The target was a bacterial protein containing the C-terminal domain of the chromosomal replication initiator DnaA.

Target sequence: MPDIFHAVDSVFGNDPTLARVLKIYLCRQHTVEKLKVIGTNFGISASAVSHACKRVTDRIRINSKLRKKIEKINKKLNRSRSKT

Starting antibody Fv, with heavy (HC) and light (LC) chains each numbered sequentially: VH: QVQLLESGGKLVKPGGSLRLSCAASGFTFGDPLEIWIRQAPGKGLEWISYITGGTDFTIYADSLMGRFTISRDNAKNSLYLQMNSLRTEDTAVYYCARFGSVSNDPYGDYFAITHWGQGTLVTVSS VL: DIVMTQSPLSLPVTPGEPASISCRSSQSLLNEFGDISLEWYLQKPGQSPQLLIYLASKRFSGVPDRFSGSGSGTDFTLKISRVEAEDAGVYYCMQTNDAPFTFGGGTKVEIK

Folding the sequences together gives this model.
């Protein structure tokens, strides 16, 4: 998870509220961890993790700027995690 | 109860250095970030810096131009501001602040400065 | 940096009368999620600031309903429907949409 958090902050560190919800979402996308485990990193419930992921999924459908920035992060994470 | 207590403010000569401390009780720092804010005598509020939990990502106001460094010690639950090359215009009350979840948000989606310390006075004078 | 401009600088108010404070941002405070990261804080004489409004229009816990926030985009307003003596102090708007975070210059509300 730390590599995910650093990658998000490199793009969204100026908007820490947005960065937080994207960290939750990308942990769901790039790890095998259960929602409850992801939630412990943020002091939130599994249902709050699911809510955060739904917020991001719904928003990237209609906001191309956000979607493109997330794809940039995905490319960084896919390269870094594929080496392991 | 949540409390923030700043310390370390004193009289310092121009060009000097000073480290401010902020101790937290009733909560743990790092969710999602902590802030330093200052207020010169008779003036408005000025944001200085924040540091994020977990990643220690930092951002500073442009006016500081690298003279200040924010840090956190998780073991002591303490926030610091290292101030170097102090100038008379740095004279202010310095506040430690919690940028935390608002209490009526059931999912923890929204944040604001929910708690402020009492402030510590830094005077920069020859 | 996003510049926050408040008006008026000083606002003398008769007790029981309404008050209105303006805050304008140099760019839209609407983030990629459609949220508006604009807050209002009150600093009473001799005290640290306290949160009144978040998300431009949501009252923080314990804040009386005579306080209301409104606006979108770049223009924001804080209203006090009936000013009380305890409302005296300096009101600040703050954007937390994009760091560096910035405050407005403040509006001093005085009870006449």
């Amino acid at each position: 998870m730390p590599d995910i958090f650093h990658a998000v902050d490199s793009v969204f560190g100026n908007d820490p509220t947005l960065a937080r919800v994207l960290k939750i979402y990308l942990c769901r996308q790039h790890t095998v961890e259960k929602l409850k485990v992801i939630g412990t990193n943020f002091g939130i419930s599994a249902s709050a993790v699911s809510h955060a992921c739904k917020r991001v999924t719904d928003r990237i459908r209609i906001n191309s700027k956000l979607r493109k920035k997330i794809e940039k992060i995905n490319k960084k994470l896919n390269r870094s995690r594929s080496k392991t | 109860q949540v409390q923030l207590l700043e310390s370390g403010g004193k009289l310092v000569k121009p060009g000097g250095s000073l480290r401010l401390s902020c101790a937290a009780s009733g909560f743990t720092f790092g969710d999602p970030l902590e802030i330093w804010i200052r207020q010169a005598p008779g003036k408005g509020l000025e944001w200085i810096s924040y540091i994020t939990g977990g990643t220690d990502f930092t951002i500073y106001a442009d006016s500081l131009m690298g003279r200040f460094t924010i840090s956190r010690d998780n073991a002591k639950n303490s926030l610091y501001l290292q101030m170097n090359s102090l100038r008379t215009e740095d004279t202010a009350v310095y506040y430690c602040a919690r940028f935390g979840s608002v209490s009526n948000d059931p999912y923890g989606d929204y944040f604001a400065i929910t708690h402020w310390g009492q402030g510590t006075l830094v005077t920069v004078s020859s | 940096d996003i510049v926050m401009t408040q008006s008026p600088l000083s606002l003398p108010v008769t007790p029981g009368e309404p008050a209105s404070i303006s805050c304008r941002s140099s760019q839209s405070l609407l983030n990629e999620f459609g949220d508006i990261s604009l807050e209002w804080y009150l600093q009473k004489p001799g005290q640290s600031p306290q949160l009144l409004i978040y998300l431009a229009s949501k009252r923080f816990s314990g804040v009386p309903d005579r306080f209301s926030g409104s606006g979108s985009g770049t223009d924001f307003t804080l209203k006090i429907s009936r000013v009380e003596a305890e409302d005296a102090g300096v009101y600040y708007c703050m954007q937390t949409n994009d760091a560096p975070f910035t405050f407005g210059g403040g509006t001093k509300v005085e009870i006449k």

All structures and mutational effects were computed rather than measured.

The first mutant combined HC P106I, D109Y and F111Q in CDR-H3 with LC E32L in CDR-L1, and predicted binding was improved. HC I106 packed on target S47 and H51, where proline had made no stable contact. HC Y109 replaced a salt bridge to target R55 with a hydrogen bond and packed on V21, H51 and A52, while HC Q111 retained target R20 but left T17. LC L32 gave up a salt bridge to target K69 but removed a negative charge near D15. Better nonpolar coverage and less repulsion may have helped, although the pose shifted and no mutation was isolated. This mutant became the baseline.

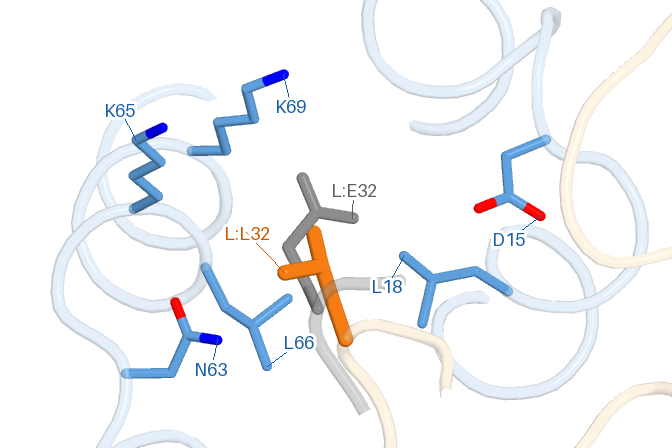
LC E32L near target D15, L18 and K69, with the old side chain gray, the new one orange and target residues blue. The close-ups each come from a single predicted structure, whose polar contacts are dashed; the discussion ignores those that don't recur across predictions.

HC F29T in CDR-H1 left predicted binding unchanged. Phenylalanine had packed on target G43, and threonine contacted the neighboring F42 instead, suggesting that this loop did not need an aromatic partner.

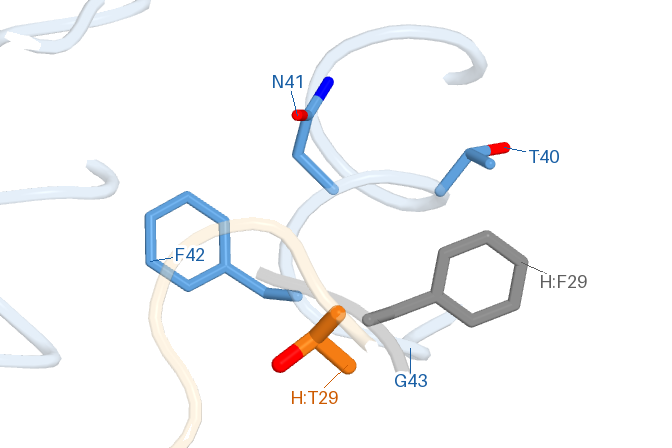
HC F29T beside target N41, F42 and G43.

HC Y50F in CDR-H2 also had no clear effect on computed binding. Removing the hydroxyl eliminated a hydrogen bond to the backbone of target G13, while the ring stayed on P16. That bond apparently contributed little.

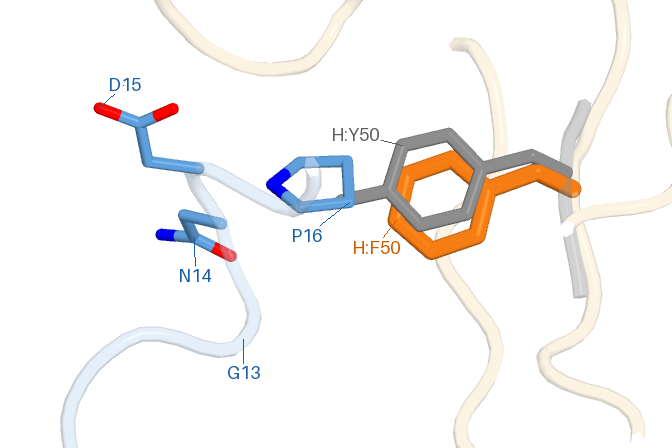
HC Y50F with target residues G13 to P16.

With HC L33I (CDR-H1), F57W (CDR-H2) and Y110W (CDR-H3), together with LC L32D, computed binding went down. HC I33 and W110 preserved the contacts with target P16 and T17, respectively, and HC W57 added target S10 to D9 and G13. LC D32 gained contacts with target N63 and L66, but placed a carboxylate against the nonpolar L18 and L66. Partly burying this charge could have been costly, as could the bulkier tryptophans, but their effects were not separated.

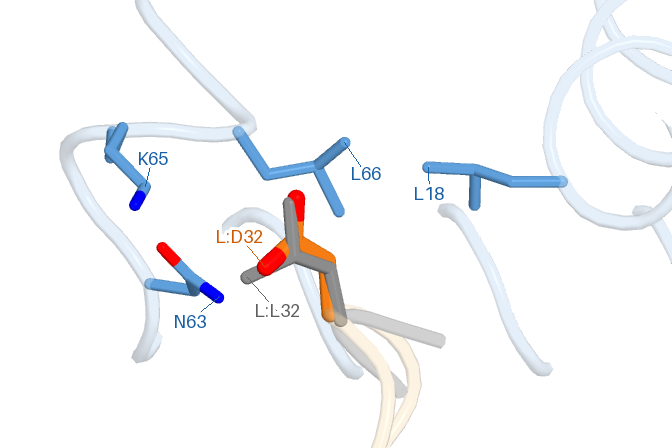
LC L32D among target L18, N63, K65 and L66.

Predicted binding was unchanged by HC Y109F. The ring still packed on target V21, H51 and A52. The hydrogen bond to target R55 was lost, but HC Y110 formed one instead and the HC F109 backbone bonded to target R20. The ring therefore seemed more important than its hydroxyl.

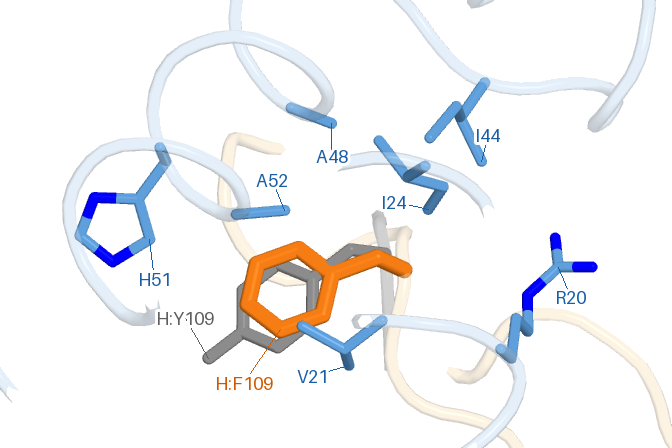
HC Y109F surrounded by target V21, I24, H51 and A52.

LC N97S in CDR-L3 made little difference to computed binding. Asparagine and serine both only grazed the target around D15, consistent with a peripheral position. A new hydrogen bond from LC D98 to target N14 brought no evident benefit.

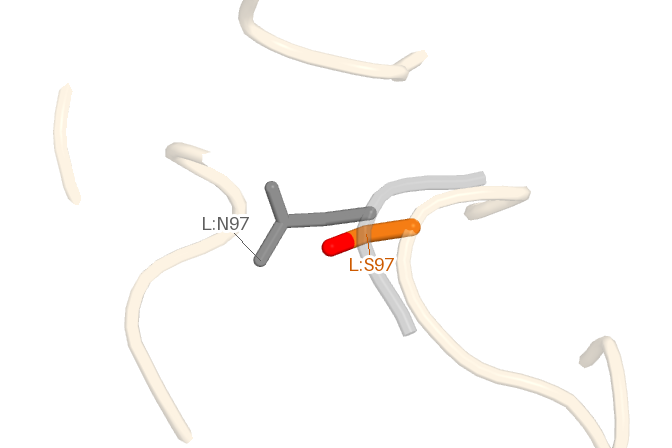
LC N97S, with no target residue near enough to be drawn.

For HC D31E in CDR-H1, computed binding stayed about level. The longer side chain kept the salt bridge to target K23, escaped the like charge of D9 and packed on F42 instead of F5. Neighboring HC F29 and G30 lost their contacts with target G43 and N41, so gains and losses may have canceled.

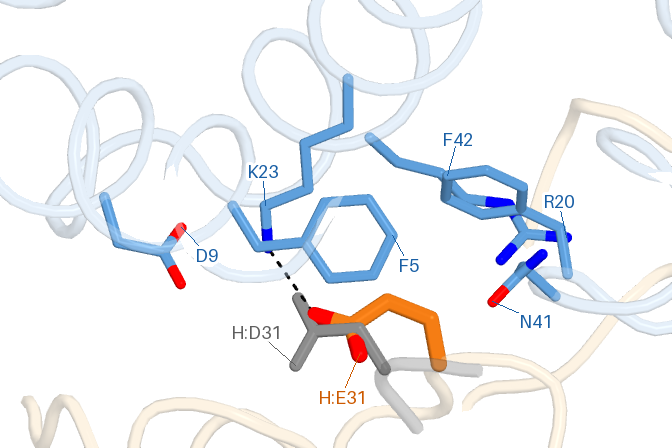
HC D31E near target F5, D9, K23 and F42.

The combination of HC F57Q, N104T (CDR-H3) and Q111Y with LC D35W (CDR-L1) was predicted to destabilize the complex. HC Q57 lost most of the packing that phenylalanine had provided on target D9 and G13, and HC T104 lost a marginal contact with target S45. HC Y111 added a hydrogen bond to target R20. LC W35 packed on target T17 and V21 but abolished the salt bridge to R55. The losses at HC 57 and LC 35 were plausible causes, though neither was tested alone.

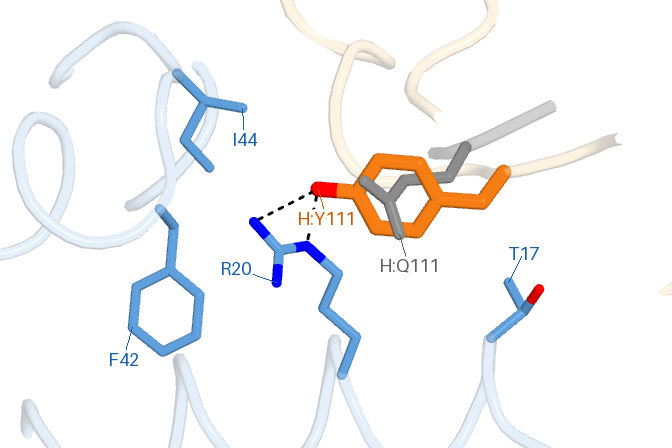
HC Q111Y with target T17, R20, F42 and I44.

HC Y50H left computed binding essentially where it was. Histidine made no hydrogen bond to target G13 and scarcely reached P16. Together with HC Y50F, this suggested that neither contact of the tyrosine was essential.

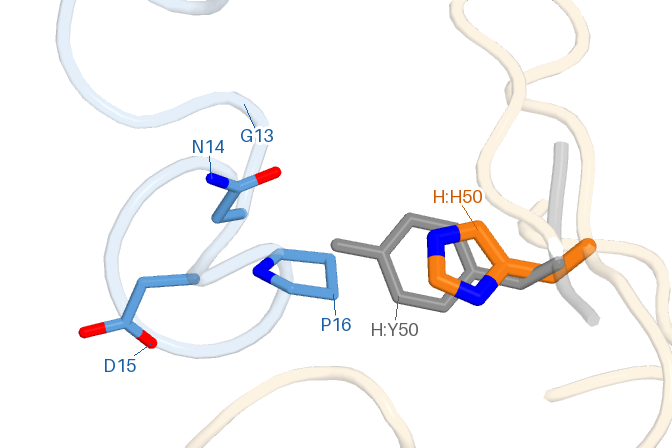
HC Y50H facing target G13, N14, D15 and P16.

No appreciable change in predicted binding followed HC I106L. Leucine retained packing on target H51 but not S47, so this helix surface appeared to accept either aliphatic shape.

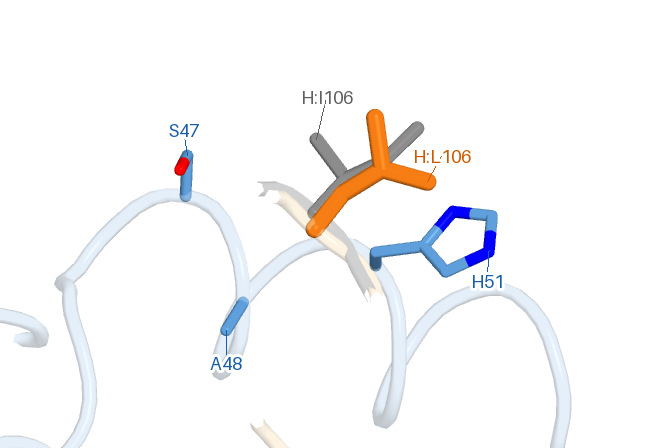
HC I106L alongside target S47, A48 and H51.

LC D35E reduced predicted binding. Glutamate preserved the salt bridge to target R55 and added packing against it, but the hydrogen bond from HC Y109 to R55 disappeared. The extra methylene may have disturbed the arrangement around this arginine. The lost bond was an incomplete explanation, since HC Y109F had been tolerated, albeit with HC Y110 supplying a replacement.

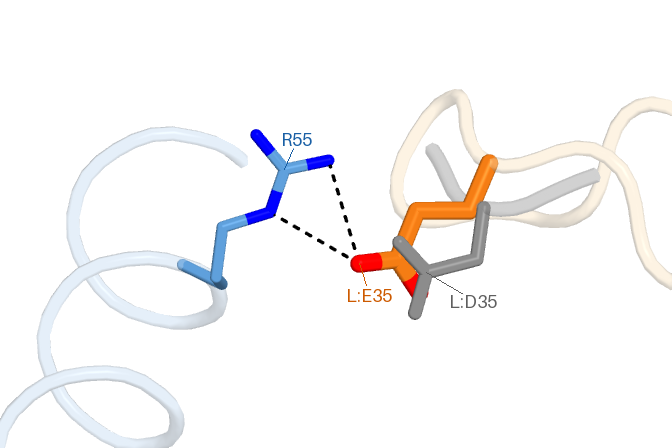
LC D35E next to target R55.

Computed binding went up with LC F33L in CDR-L1. Leucine kept the packing on target V21, R55 and V56 and the backbone hydrogen bond to R55. It lost contact with target L18, while the adjacent LC L32 gained L66. The smaller, more flexible side chain may have fitted better between the target helices, although the contacts alone did not clearly explain the gain. The mutation was carried into the baseline.

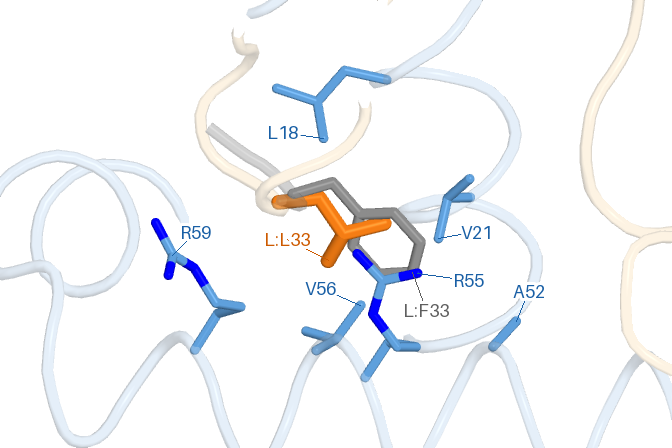
LC F33L among target L18, V21, R55 and V56.

With HC G30I in CDR-H1, predicted binding was unchanged. Isoleucine packed on target F5 and N41, but the backbone hydrogen bond that glycine had made to N41 was lost, probably making this an even exchange.

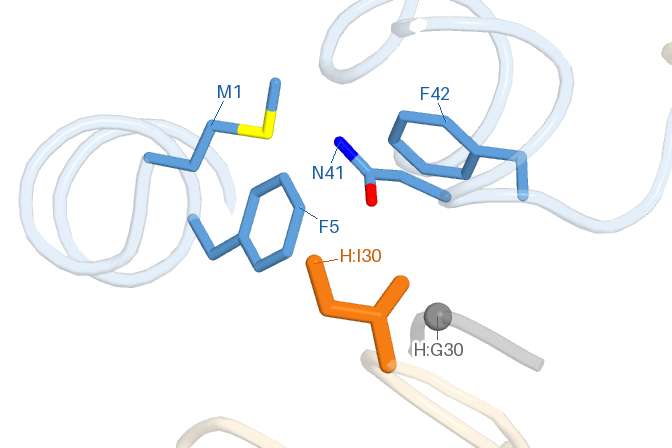
HC G30I near target F5, N41 and F42.

HC S101P in CDR-H3 neither raised nor lowered computed binding appreciably. Serine had lain at the margin of target G43 and I44, whereas proline packed on I44. The loss of contact between HC F29 and target G43 may have offset this.

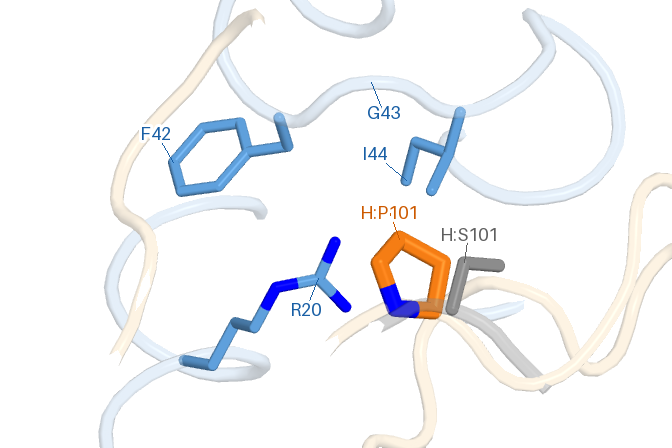
HC S101P beside target R20, G43 and I44.

HC D105P, further along CDR-H3, was predicted to stabilize the complex. Aspartate had only brushed target S45 and A48. Proline packed on target I44, and the backbone at HC 105 and 106 formed hydrogen bonds with target S45. HC Y109 also reached target I24, and HC F99 took over from HC Y50 on target P16. Because proline restricts backbone rotation, it may have held the loop in a shape suited to these contacts. This mutant became the new baseline.

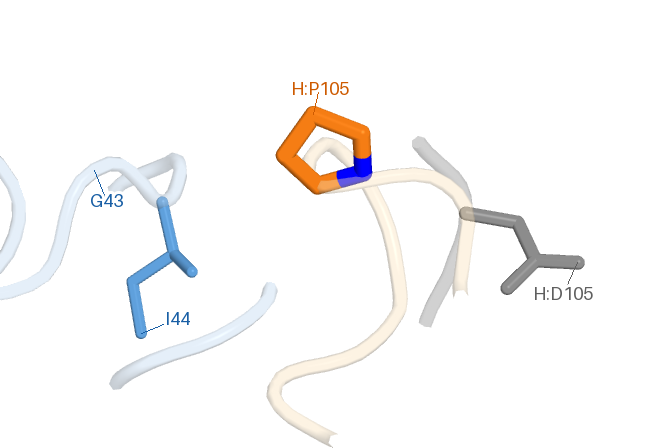
HC D105P near target G43 and I44, with the old binder superimposed on the new pose.

Predicted binding was reduced when HC F57L and G108I (CDR-H3) were combined with LC G34Y and D35T (CDR-L1). HC L57 still packed on target D9 and G13, and HC I108, like glycine, made only marginal contact. LC Y34 added packing on target R59 and I62, while LC T35 replaced the salt bridge to target R55 with a hydrogen bond. HC P105 lost its packing on target I44, and CDR-H3 lost backbone bonds to target S45. A branched residue at HC 108 may have distorted the loop, but the missing salt bridge or the other mutations could also have been responsible.

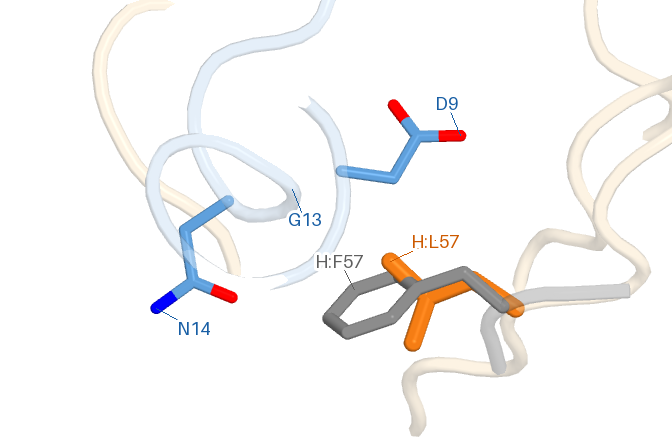
HC F57L against target D9, G13 and N14.

The best design carried HC D105P, P106I, D109Y and F111Q with LC E32L and F33L. Its predicted binding was greatly improved over the starting antibody, and its interface was modelled with confidence.

Final sequence: VH: QVQLLESGGKLVKPGGSLRLSCAASGFTFGDPLEIWIRQAPGKGLEWISYITGGTDFTIYADSLMGRFTISRDNAKNSLYLQMNSLRTEDTAVYYCARFGSVSNPIYGYYQAITHWGQGTLVTVSS VL: DIVMTQSPLSLPVTPGEPASISCRSSQSLLNLLGDISLEWYLQKPGQSPQLLIYLASKRFSGVPDRFSGSGSGTDFTLKISRVEAEDAGVYYCMQTNDAPFTFGGGTKVEIK

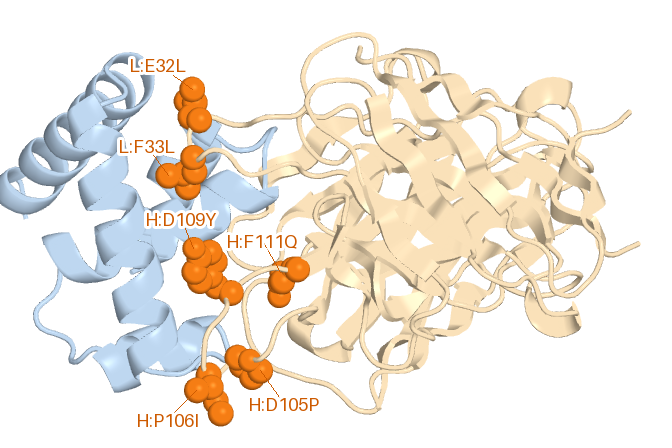
The final complex, with the target pale blue, the binder pale orange and side chains that differ from the start as orange spheres.

Overall, the predictions favored nonpolar packing supported by backbone hydrogen bonds. The clearest individual preferences were leucine over phenylalanine at LC 33, against target V21 and V56; proline at HC 105, against target I44 and S45; and aspartate over glutamate at LC 35, paired with target R55. The favored design also placed an aromatic ring at HC 109 on target V21, I24 and A52, an aliphatic residue at HC 106, glutamine at HC 111 on target R20, and leucine at LC 32 on target L18 and L66, although these arrived together. HC F57 covered target D9 and G13, and an acidic residue at HC 31 paired with target K23.

The predictions argued against replacing LC D35, even with the same charge. Replacing HC F57, placing an acid at LC 32 and adding bulk at HC 108 were also disfavored, though only within combined mutants. The substitutions tried at HC 29, 30, 50 and 101 and LC 97 were tolerated without predicted benefit.